# Substitutions in a minibinder against dihydroneopterin aldolase

The target was dihydroneopterin aldolase from Alphaproteobacteria.

Target sequence: MADLIIRLEELEITMFLGIHDFERARMQRVLVSAEITVTGTDWQAGRFFDYDRVAEFIRSFNGSRIDTQEELVSRIHAFVHGLDGVAHAAISSKKPDVYPDAKAVGVVLRG

Starting minibinder: QPITEDQRERVERFAENPERFDYALEMPGGPDIAIRWLRRLRRAGAEGRLAEQIELLLRRAREAKRAQ

Co-folded model of the target and the binder:
């Protein structure tokens, strides 16, 4: 029996994320990734994991306000685990525009 | 210590999207961090378009520093 891994890589949203004054005052780009291990799908019978639902949930954070990356990824992780057949999920977020000299600062939640 | 492709891309992205650079400059000490980083890239041998983009961003970071 093989596990199927779904990858959603660096979906860009724009939101208020963080506790610094400038982060609270202006939205920033946030890159969200998901790696989802699914079991019990039957893609040979035409039943696929509906990753469009994950992308739409992530996009629903556009324009929103969340204090920390930890909270953001926790909400997405919980949503993903609410979908049928999910055995494991790694959800990450990145803030690519916070440090001038770093590619990004980010958080990964695995479980 | 040569300039990496990631560093070139980051300079280009900031030069083409100055509002993203401005956002990074709002971090406490951001202008000083940016000036130090850009001077390092300049010393590493940036030429042509990359050098022009670095000078543009240095000017912008110095202006932000004066406004703080």
């Amino acid at each position: 029996m093989a596990d199927l891994i779904i990858r959603l890589e660096e979906l860009e949203i724009t939101m208020f994320l963080g506790i610094h004054d400038f982060e609270r005052a202006r939205m920033q780009r946030v890159l969200v990734s998901a790696e989802i291990t699914v079991t019990g799908t039957d893609w040979q019978a035409g039943r696929f994991f509906d990753y469009d639902r994950v992308a739409e949930f992530i996009r629903s954070f556009n324009g929103s306000r969340i204090d920390t990356q930890e909270e953001l990824v926790s909400r997405i992780h919980a949503f993903v685990h609410g979908l049928d057949g999910v055995a494991h999920a790694a959800i990450s977020s990145k803030k690519p525009d916070v440090y001038p000299d770093a590619k990004a600062v980010g958080v990964v939640l695995r479980g | 210590q040569p300039i990496t492709e990631d560093q070139r891309e980051r300079v280009e992205r900031f030069a083409e999207n100055p509002e993203r650079f401005d956002y990074a400059l709002e971090m406490p000490g951001g202008p000083d961090i940016a000036i130090r980083w850009l001077r390092r890239l300049r010393r590493a041998g940036a030429e042509g378009r990359l050098a022009e983009q670095i000078e543009l961003l240095l000017r912008r970071a110095r202006e932000a520093k004066r406004a703080q």

All structures and binding effects were computed rather than measured, and could be mistaken.

## 1. Y23Q/M27S

The Y23Q/M27S variant was predicted to bind far worse than the starting design, which remained the template (the best design so far). Binder Y23, in helix 2, had contacted target F22, R26, Q28 and D97, while the binder's loop residue M27 had rested against target H20, F22, V98 and Y99. The variant could not be placed reliably, possibly because the smaller polar side chains left this surface uncovered.

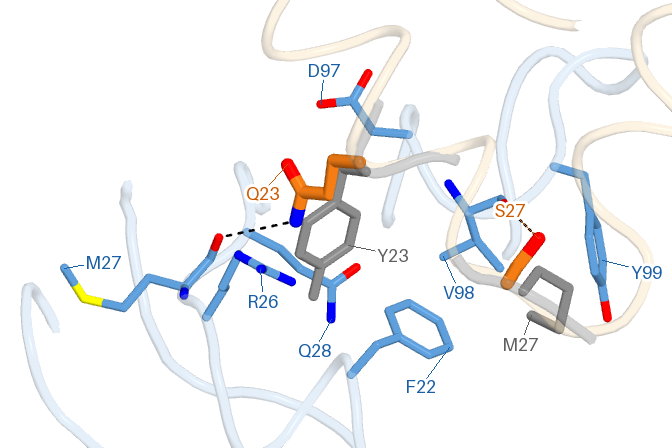
Y23Q/M27S near target F22, R26, V98 and Y99, with old side chains in gray, new ones in orange and target residues in blue. These views use one predicted model apiece and draw its polar contacts as dashes; a bond that most other predictions lack is treated as absent in the text.

## 2. R10K/R13E

The predicted consequence of R10K/R13E was stronger binding, and the variant became the template. In helix 1, K10 kept the arginine's hydrogen bonds to the backbone of target P96, Y99 and A102, though not P100. R13 had made no steady contact, whereas E13 formed a salt bridge with target R29. That charge pairing plausibly helped, although neither substitution was tested alone.

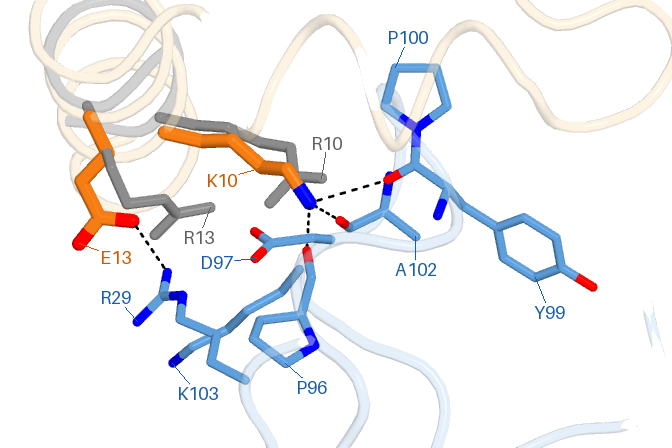
R10K/R13E with target R29, P96, Y99, P100 and A102.

## 3. D22Q/Y23F

Computed against the template, D22Q/Y23F was negative for binding and was dropped. Neither residue at binder position 22 engaged the target steadily. F23 kept the tyrosine's packing and added target V98 but, lacking a hydroxyl, lost the hydrogen bonds to target Q28 and the R26 backbone. The salt bridge between binder E13 and target R29 also disappeared, so the decline could not be assigned to the hydroxyl.

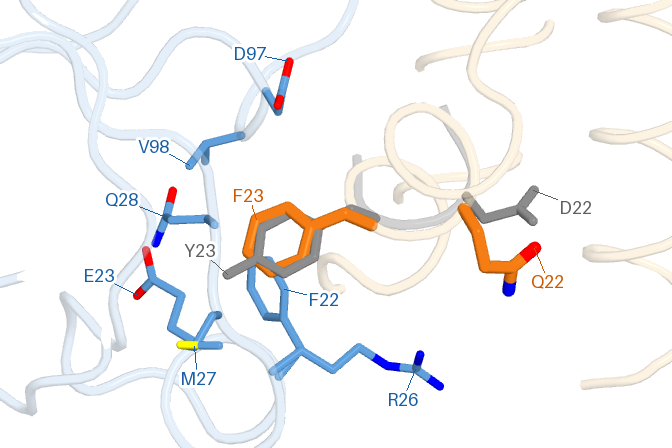
D22Q/Y23F with target F22, R26, Q28 and V98.

## 4. F14Y/M27R

Following F14Y/M27R, predicted binding was enhanced, and both substitutions entered the template. In helix 1, Y14 still lay against target P100 and added a hydrogen bond to target D97. R27 gave up target H20 but kept F22, V98 and Y99, and hydrogen-bonded to the V98 backbone. Both residues appeared to add a polar contact while preserving most of the packing.

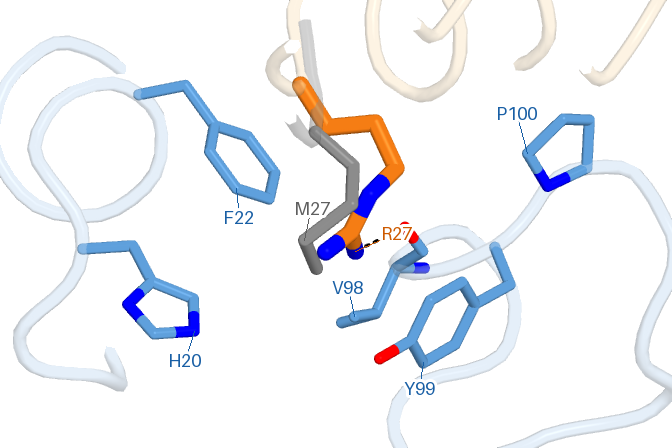
M27R with target H20, F22, V98 and Y99.

## 5. A24R/E26L

With A24R/E26L, the modelled interaction was severely undermined, and the template was retained. In helix 2, A24 had sat against target P100, while E26 had contacted target F22 and formed a salt bridge with target R26. No dependable binding arrangement emerged. Arginine may have been too large for the alanine's place, and leucine could not pair with a positive charge.

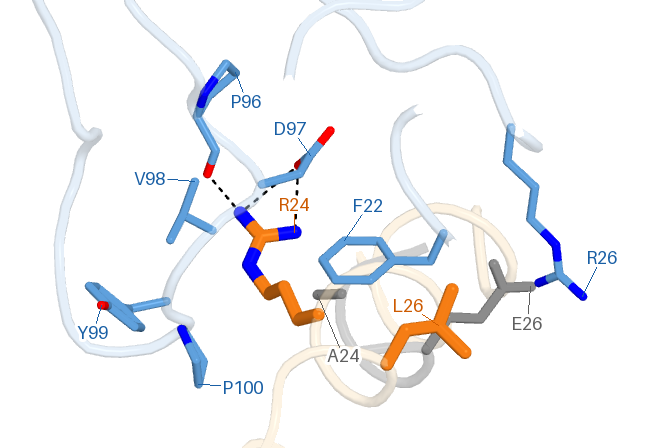
A24R/E26L with target F22, R26, D97 and P100.

## 6. Y14L/R27V

Y14L/R27V sharply reduced predicted binding and was discarded. L14 only grazed target P100 and lost the hydrogen bond to D97. V27 retained target F22 and V98 but lost Y99 and the backbone hydrogen bond. These shorter aliphatic residues probably lacked both the reach and the hydrogen-bond donors of their predecessors.

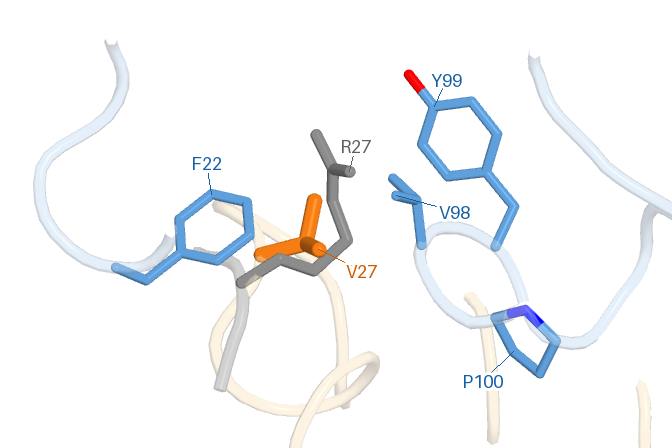
R27V with target F22, V98, Y99 and P100.

## 7. D6Y/R27Y

The D6Y/R27Y variant was expected to bind about as well as the template and was not adopted. In helix 1, Y6 exchanged the aspartate's salt bridge with target K103 for a hydrogen bond to that residue's backbone. Y27 lost target Y99 and the V98 backbone bond, but reached target H20 and hydrogen-bonded to target E23. Gains and losses apparently balanced.

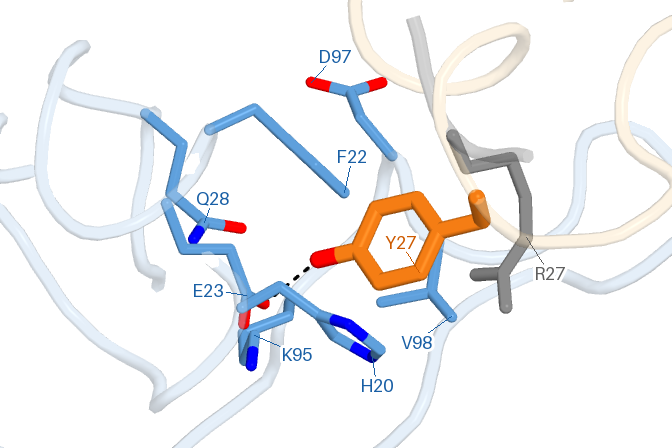
R27Y with target H20, F22, E23 and V98.

## 8. D6N/A24E

The computed consequence of D6N/A24E was greatly weakened binding, so the template stood. The model gave no trustworthy complex. N6 removed the charge that had paired with target K103, but Y6 had done so too without a net penalty. Suspicion therefore fell on E24, which put a larger, acidic side chain where alanine had met target P100.

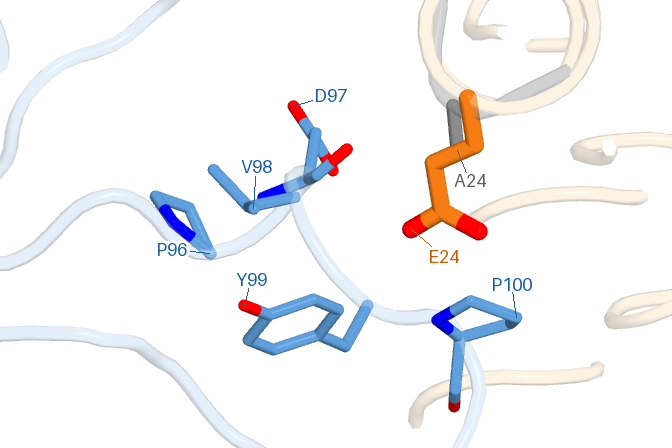
A24E with target P96, D97 and P100.

## 9. E26Q/A34Y

Relative to the template, E26Q/A34Y was strongly negative for predicted binding and was rejected. Neutral Q26 lost the salt bridge to target R26 and scarcely reached it or F22. In helix 3, Y34 still contacted target P100, but binder A24 lost P100, and binder I33 and W37 lost target D101. The bulky ring may have displaced these neighbours, compounding the lost charge pair.

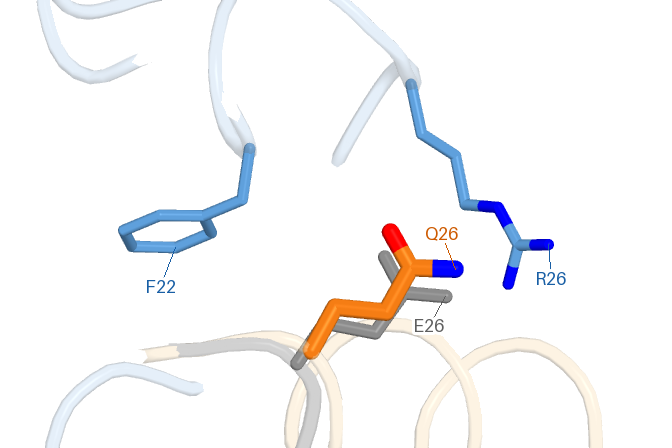
E26Q with target F22 and R26.

## 10. Y14I/I33H

Following Y14I/I33H, predicted binding was reduced, and neither substitution was kept. Like leucine before it, I14 made only marginal contact with target P100 and no hydrogen bond to D97. In helix 3, H33 traded the isoleucine's packing against target P100 and D101 for a hydrogen bond to D101. Poorer coverage of the proline by both residues was a plausible cause.

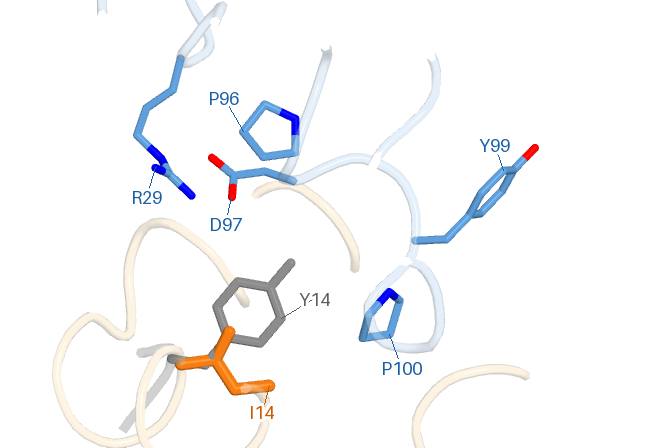
Y14I with target D97, Y99 and P100.

## 11. R20K/Y23W

With R20K/Y23W, the computed interaction was undermined, leaving the template in place. In helix 2, K20 lost the arginine's salt bridge to target E12 while keeping a positive charge beside target R29. W23 gained target E23, V98 and a hydrogen bond to the R26 backbone, but lost packing with R26 and the hydrogen bond to Q28. The larger ring evidently did not make up for these losses.

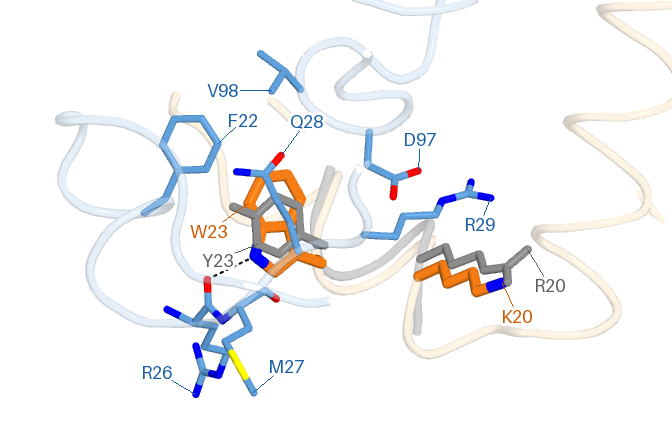
R20K/Y23W with target F22, R26, Q28, R29 and V98.

## 12. K10R/R27H

K10R/R27H cut predicted binding substantially and was not carried forward. R10 bonded to the same target backbone positions as the lysine, but brought its charge near target R29. H27 kept target F22 and Y99 while losing all contact with V98. Charge repulsion and the histidine's shorter reach may both have contributed.

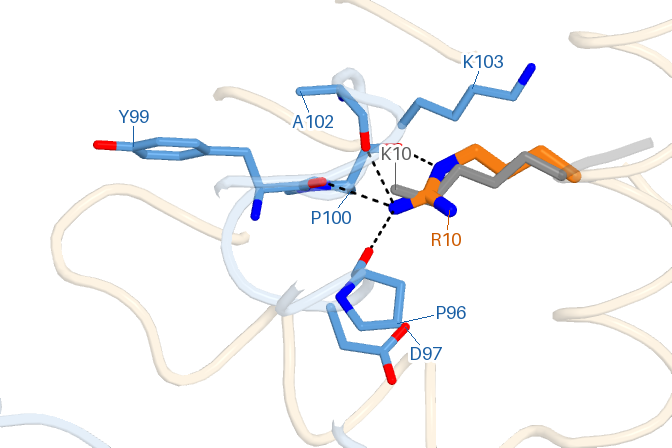
K10R with target P96, Y99, P100 and A102.

## 13. R20D/Y23F

The R20D/Y23F variant was predicted to bind better and became the template. D20 replaced the repulsion from target R29 with a salt bridge, although it lost target E12 and lay near the like-charged D97. F23 gave up the hydrogen bond to target Q28 but added packing with target E23 and M27. Because Y23F had also appeared in the unfavorable step 3, the charge reversal was the likelier source of the gain, though it was not isolated.

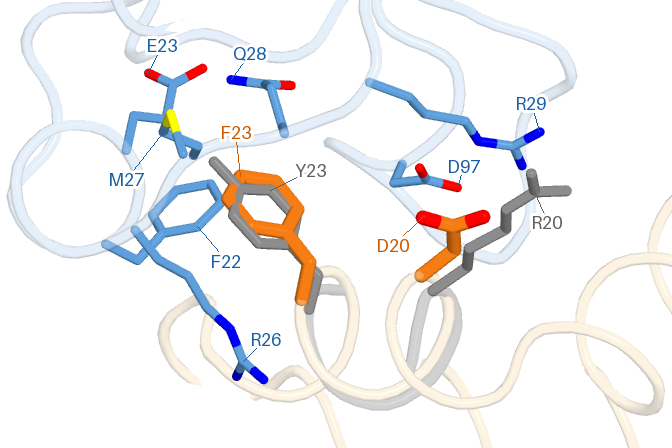
R20D/Y23F with target F22, E23, M27, Q28, R29 and D97.

## 14. D6S/E19D

The expected consequence of D6S/E19D was roughly preserved binding, and the template was unchanged. S6 lost the salt bridge and most of its contact with target K103. In helix 2, D19 only brushed target R26, as E19 had. Together with step 7, this suggested that the K103 salt bridge was dispensable.

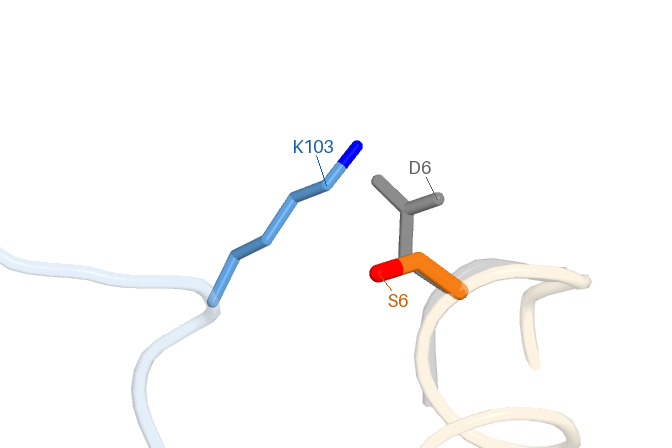
D6S with target K103.

## 15. K10W/F23Y

Computed against the template, K10W/F23Y was markedly negative for binding and was set aside. W10 lay against target D101, A102 and K103 but made none of the lysine's backbone hydrogen bonds. Y23 regained the hydrogen bond to target Q28 and lost target E23 and M27. Since earlier templates had carried Y23, the loss of the lysine probably mattered more.

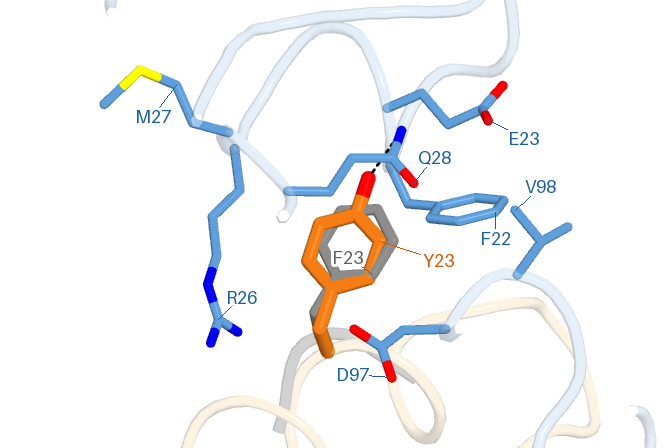
F23Y with target F22, E23, M27 and Q28.

## 16. D20M/F23K

Following D20M/F23K, predicted binding was drastically reduced, and the template was kept. The position of the variant on the target was left uncertain. M20 could not form the salt bridge with target R29, and K23 replaced a broadly packed ring with a positive charge near target R26. Either change could have been responsible.

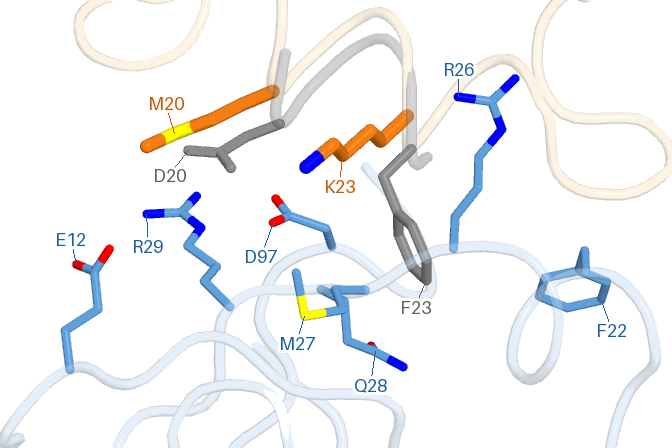
D20M/F23K with target F22, R26, R29 and D97.

## Final design

The best design came from step 13 and carried R10K/R13E/F14Y/R20D/Y23F/M27R. It was predicted to bind far better than the starting design, with a confidently modelled interface.

Final sequence: QPITEDQREKVEEYAENPEDFDFALERPGGPDIAIRWLRRLRRAGAEGRLAEQIELLLRRAREAKRAQ

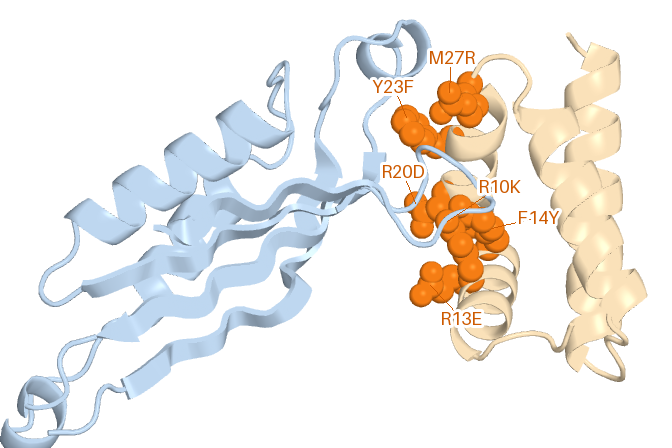
The whole final complex, with the target in pale blue, the binder in pale orange and side chains that differ from the start as orange spheres.

## What the predictions favored

These preferences were inferred from paired substitutions. Along the target's P96–A102 loop, the predictions favored binder K10 for backbone hydrogen bonds and Y14 for covering P100 while bonding to D97. Small A24 and A34, with hydrophobic I33 and W37, completed the packing around target P100.

Around target F22, they favored an aromatic ring at binder position 23, phenylalanine or tyrosine, and a long side chain at 27 that could also hydrogen-bond, arginine or possibly tyrosine. Acidic residues suited the target's arginines: binder E13 and D20 paired with R29, and binder E26 with R26. Binder positions 6 and 19 appeared tolerant.

The predictions argued against enlarging binder positions 24 or 34, removing the charge at 26, and placing positive charge near target R29. They also disfavored tryptophan at binder position 10, aliphatic residues at 14, glutamine, lysine or tryptophan at 23, and serine, valine or histidine at 27.